Student: How does a binder grip a site that mixes large aromatic side chains with charged ones? The target is a DUF1905 domain-containing protein from the Terrabacteria group, and the binder is an 84-residue minibinder.

Target: MTGDALEVTGEVWYWRGPAPYHFVTVPMPQAEEIREIAAEVTYGWGMIPVSGRLGATEFTTSLWPKDGGYVVPLKDAVRRAEQIDLDDTVTVHLTIAPRDR

Starting binder: EELSEEEEEYIDYLKVMIAFAMDDGEEGEFDEEELKEFKKALKYLKKNRPDKFKEFVKDVRDQLDKGHISPNLLEMYKIVKEVQ

The two are predicted to dock like this:
């Protein structure tokens, strides 16, 4: 019932805001696919719950709507486990959460 | 509809905070600095964009009413009440 995992490849960037957070941008074709089902899966603010895997590390997070698309937040624990730094290119495997949430 | 760069930064911070509050991972509780910055962001929004502040408050209330209760979300709501 859950669709196939999405593979998001991109460079790691960070947002300096009130605290530094790291992200990878979902490419527009995949972002459009997510947008088509967003209303069915969002829990508010357009946030899309996902499970993910980066390298050998599994995690959960939410896709964050930005600039007409989505970004994947990379938690510090995930980045440290996979030795990921700013400007690295990474591939994140995502699965959108069931809509019963 | 049009957000200044500063307004957008505060709204984005609120999105990050709610994302961490809604994800049940064992990443730990928000620390004191995160909560302090969250409160500043809420006060900014209430003063400068009360429409966005009301929207955020409603969204947090909706999650609590649906039974999506976590320690982080409850902590966030306590701060929301302080700002209201």
């Amino acid at each position: 019932m859950t669709g196939d995992a999405l593979e998001v490849t991109g460079e790691v960037w960070y947002w300096r805001g009130p605290a530094p957070y790291h992200f990878v941008t979902v490419p527009m074709p995949q972002a459009e696919e997510i947008r088509e089902i967003a209303a069915e899966v969002t829990y508010g603010w357009g946030m899309i719950p996902v499970s993910g895997r980066l390298g050998a590390t599994e995690f959960t997070t939410s896709l964050w709507p930005k600039d007409g698309g989505y970004v994947v937040p990379l938690k510090d624990a995930v980045r440290r486990a996979e030795q990921i730094d700013l400007d690295d290119t990474v591939t994140v495997h995502l699965t959108i959460a069931p809509r019963d949430r | 509809e049009e957000l200044s760069e500063e307004e957008e930064e505060y709204i984005d911070y609120l999105k990050v905070m709610i994302a961490f509050a809604m994800d049940d991972g064992e990443e730990g509780e928000f620390d004191e600095e995160e909560l302090k910055e969250f409160k500043k962001a809420l006060k900014y929004l209430k003063k400068n964009r009360p429409d966005k502040f009301k929207e955020f408050v409603k969204d947090v209330r909706d999650q609590l009413d649906k039974g999506h209760i976590s320690p982080n979300l409850l902590e966030m709501y306590k701060i929301v009440k302080e700002v209201q």

Tutor: It has to cover greasy rings without stranding charges away from water or a partner. All structures and outcomes here are computed, not measured. Each step edits the parent, the best binder so far.

Student: The first step changes E to R at position 9, Y to G at 13, D to R at 23 and D to S at 59. How does binding compare with the parent's?

Tutor: It is predicted to be worse, with no reliable pose. Glycine removes the ring that rests on target W15, P18 and Y21, and R23 puts positive charge near target K75. Either could hurt, but the four edits cannot be separated.

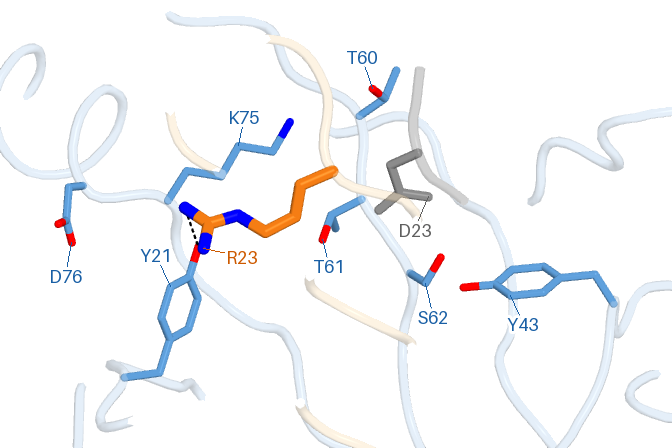
D to R at position 23 near target T60 and K75, with the old side chain gray, the new orange and target residues blue. Here and below, any dashes link polar atoms that lie close in one sampled model; the text goes by what most predictions agree on, which may be fewer bonds.

Student: Is M to F at position 22 better or worse?

Tutor: Neither; predicted binding is about equal. Both side chains lie against target Y43 from helix 1. An added backbone hydrogen bond to target R99 brings no evident benefit.

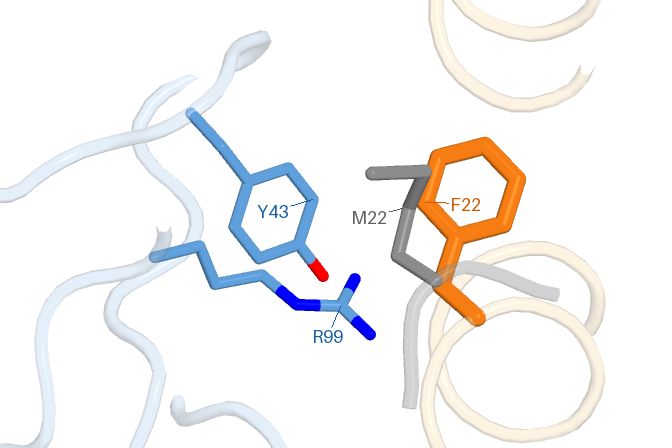
M to F at position 22, with target Y43 and R99.

Student: Is F to T at position 56 a gain or a loss?

Tutor: A predicted loss, leaving the binding mode uncertain. This helix 3 phenylalanine presses against target W45, and small, polar threonine probably cannot replace its surface.

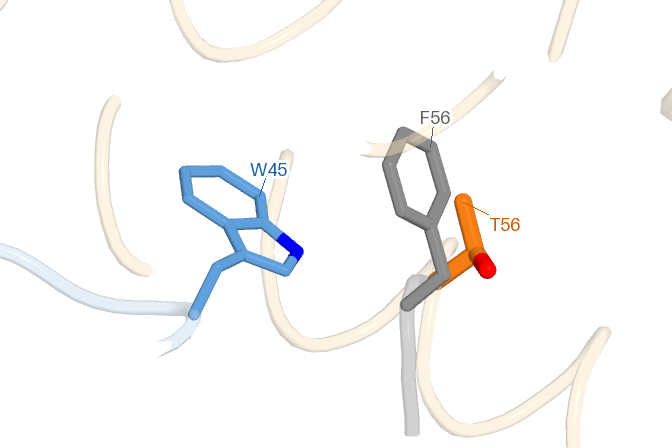
F to T at position 56, with target W45.

Student: What does E to D at position 27 do to affinity?

Tutor: It is expected to leave it about the same. The loop glutamate only grazes target K75 and A77. Aspartate forms a salt bridge with K75, but solvent may weaken such a pairing.

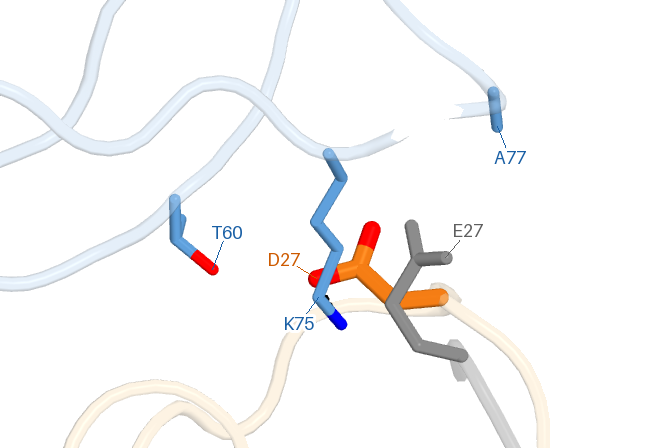
E to D at position 27, with target K75 and A77.

Student: Characterise D to A at position 12, K to T at 15, I to F at 18 and Q to V at 63, together.

Tutor: Unfavourable: predicted binding suffers, and no clear pose emerges. In the parent, D12 pairs with target K66, K15 lies on target M47 and W64, and Q63 hydrogen-bonds to the backbone of target Y43, which I18 brushes. No single edit can be blamed.

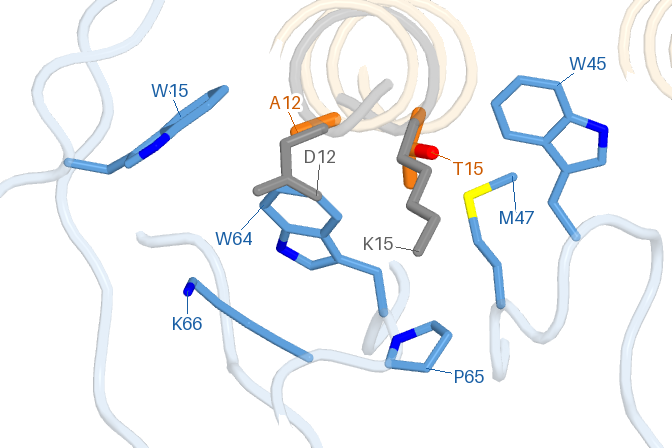
K to T at position 15 and D to A at 12, with target M47, W64 and K66.

Student: How does E to I at position 27 compare with the parent?

Tutor: It binds worse in the prediction, without a dependable placement. Since aspartate is tolerated, negative charge near target K75 may matter more than side-chain length.

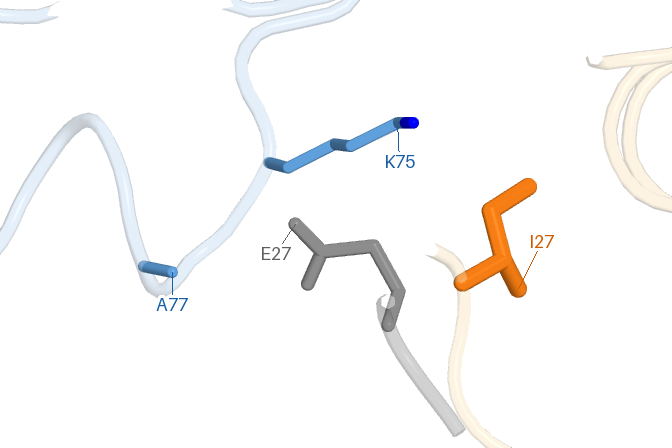
E to I at position 27, overlaid on the parent's pose, with target K75 and A77.

Student: Better or worse with Y to L at position 13, E to L at 27, and E to A at both 34 and 37?

Tutor: Predicted worse, with the pose unresolved. The binder gives up its ring at 13, its acid at 27, and helix 2 glutamates near target Y21 and P18. Their separate costs are unknown.

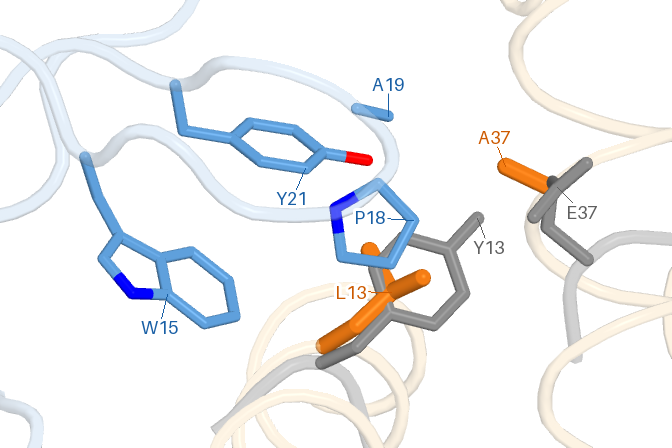
Y to L at position 13 and E to A at 37, with target W15, P18 and Y21.

Student: Gain or loss for E to W at position 8?

Tutor: Seemingly a loss, as the model finds no convincing pose. Binder E8, in helix 1, has no steady target contact, so the contacts do not explain this.

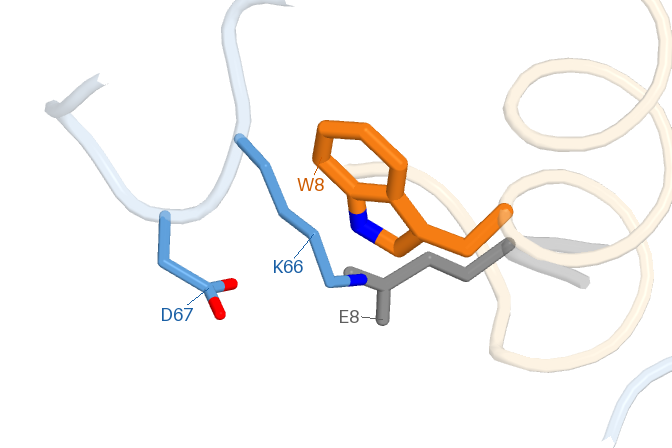
E to W at position 8, with target K66 and D67.

Student: What does I to M at position 18 do to affinity?

Tutor: Predicted affinity holds level. Flexible methionine reaches from helix 1 onto target Y43, which isoleucine only skims, but the closer contact is not enough to displace the parent.

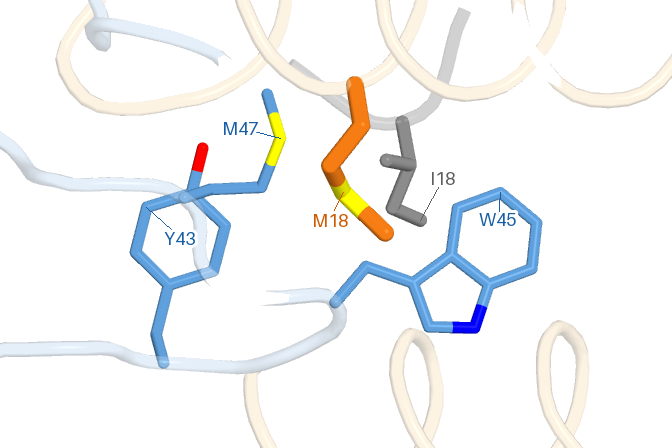
I to M at position 18, with target Y43, W45 and M47.

Student: Characterise Q to D at position 63.

Tutor: Unfavourable by prediction, with no trustworthy pose. From helix 3, glutamine rests on target Y43 and hydrogen-bonds to its backbone. Aspartate is shorter and lacks the amide donor; like the earlier valine, it probably cannot do both jobs.

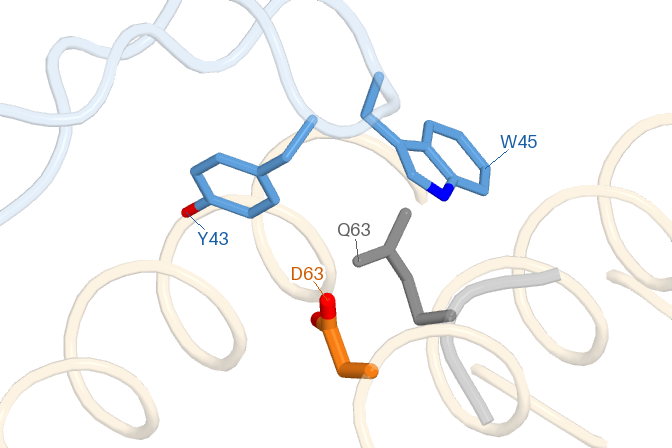
Q to D at position 63, with target Y43 and W45.

Student: How does F to V at position 56 compare with the parent?

Tutor: Modelled binding is worse, and the placement is doubtful. Valine is hydrophobic yet fares poorly like threonine, suggesting that covering target W45 takes size or aromaticity.

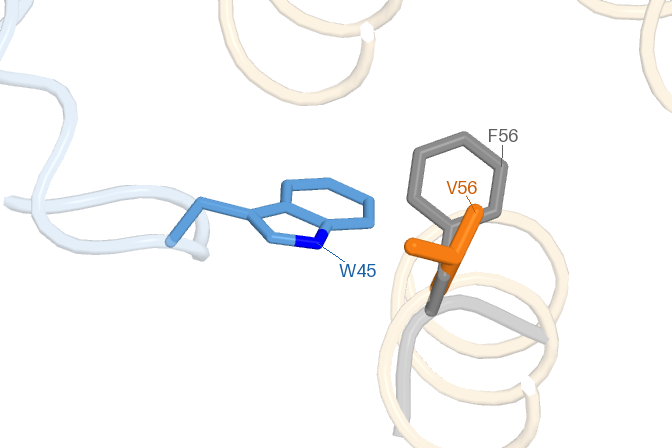
F to V at position 56, overlaid on the parent's pose, with target W45.

Student: Is D to I at position 59 better or worse?

Tutor: Better in the prediction, so this becomes the parent. The helix 3 aspartate hydrogen-bonds to target W45, whereas isoleucine nestles against target Y43, G44 and W45. Nonpolar bulk probably suits this aromatic patch better than charge. Elsewhere, binder D23 gains a salt bridge to target K75, binder Y13 a hydrogen bond to target Y21, and binder F20 contact with target L74.

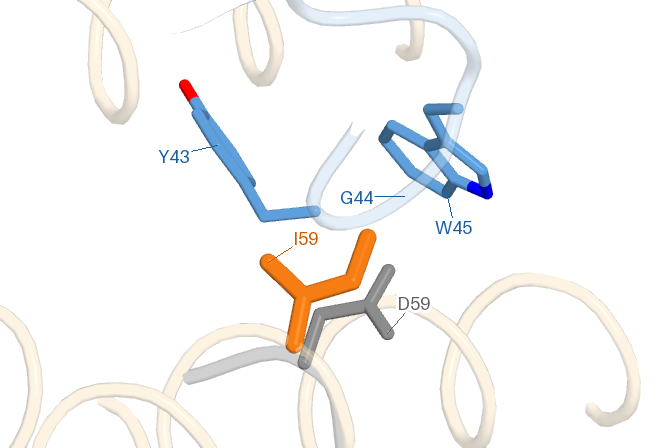
D to I at position 59, the old binder overlaid on the new pose, with target Y43, G44 and W45.

Student: Gain or loss for V to L at position 16?

Tutor: A predicted gain, and it is carried forward. Leucine, in helix 1, keeps valine's contacts with target Y21, F23 and W64, though not W15. It may fill that aromatic hollow more snugly. Binder E27 now meets target K75, while binder Y13 loses touch with target Y21, and binder D12 with target W64.

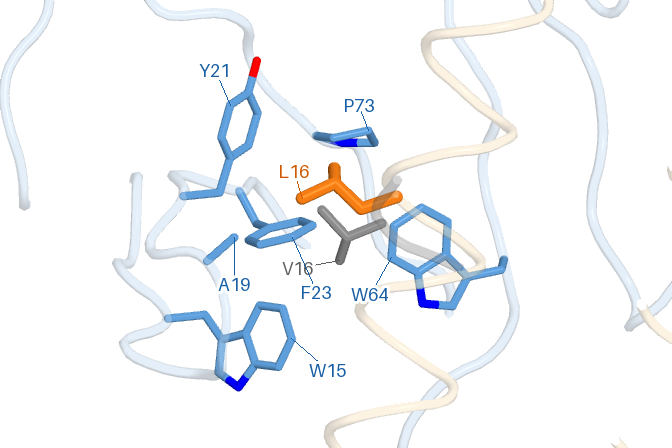
V to L at position 16, with target W15, Y21, F23 and W64.

Student: What does L to Q at position 14 do to affinity?

Tutor: It reduces predicted affinity. Both side chains reach target W45 from helix 1, but a polar amide is probably a poorer neighbour for the ring. New hydrogen bonds, from binder K15 to the target P65 backbone and binder Q63 to target R99, do not compensate.

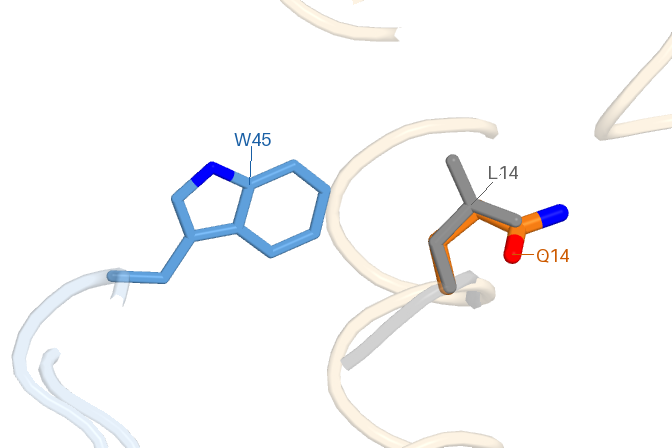
L to Q at position 14, with target W45.

Student: Characterise K to L at position 52.

Tutor: Neutral: computed binding hardly changes, and the parent stays. Either residue sits in helix 3 at the fringe of target W45.

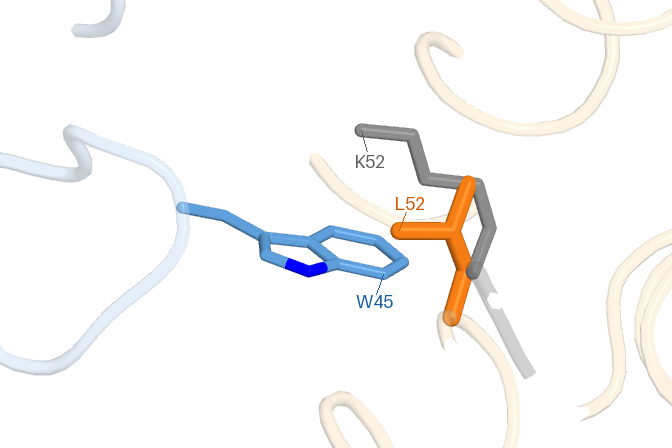
K to L at position 52, with target W45.

Student: How does the binder compare after E to D at position 9, K to R at 15, K to L at 52 and H to V at 68?

Tutor: It is predicted to bind better, and all four are kept. D9 forms a salt bridge with target R16, where glutamate only grazed target W15. R15 keeps lysine's packing on target W45, M47 and W64 and adds a hydrogen bond to the W45 backbone. Loop V68 gives up histidine's packing and hydrogen bond to target R99, while binder Y13 regains target Y21. L52 remains peripheral and is neutral alone, but the other edits cannot be credited individually.

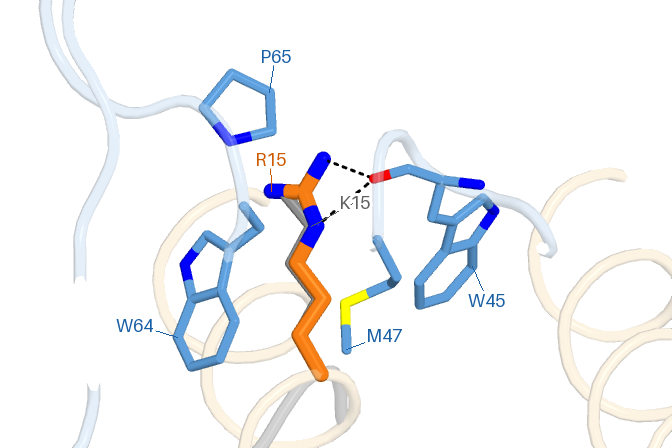
K to R at position 15, with target W45, M47 and W64.

Student: Which design is best overall, and what does this target want?

Tutor: That one, with D9, R15, L16, L52, I59 and V68. Its predicted binding is far better than the starting binder's, with a confidently modelled interface.

Final binder: EELSEEEEDYIDYLRLMIAFAMDDGEEGEFDEEELKEFKKALKYLKKNRPDLFKEFVKIVRDQLDKGVISPNLLEMYKIVKEVQ

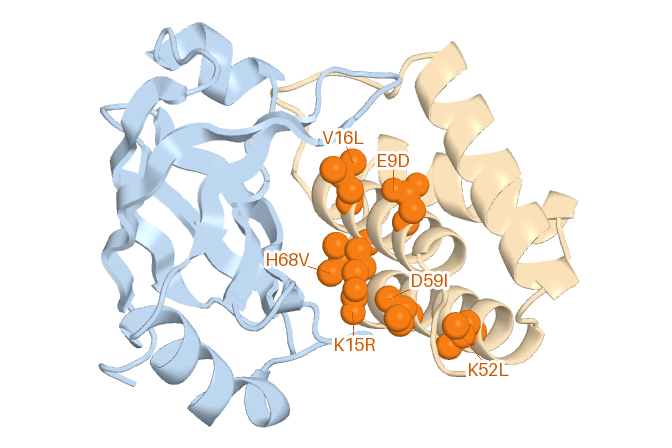
The final complex, target pale blue and binder pale orange, with changed side chains as orange spheres.

Tutor: The predictions favor hydrophobic cover for two aromatic patches. Binder L14, F56 and I59 surround target W45, while binder Y13, L16 and F20 cover the patch formed by target W15, Y21, F23 and W64. Binder R15 spans both, and Q63 suits target Y43.

Around these, the favored design sets acids against the target's bases: binder E8 and D12 by K66, D9 and E37 by R16, and D23 and E27 by K75, though most are not tested alone. The predictions argue against a small residue at 56, glutamine at 14, aspartate at 59 or 63, isoleucine at 27 and tryptophan at 8.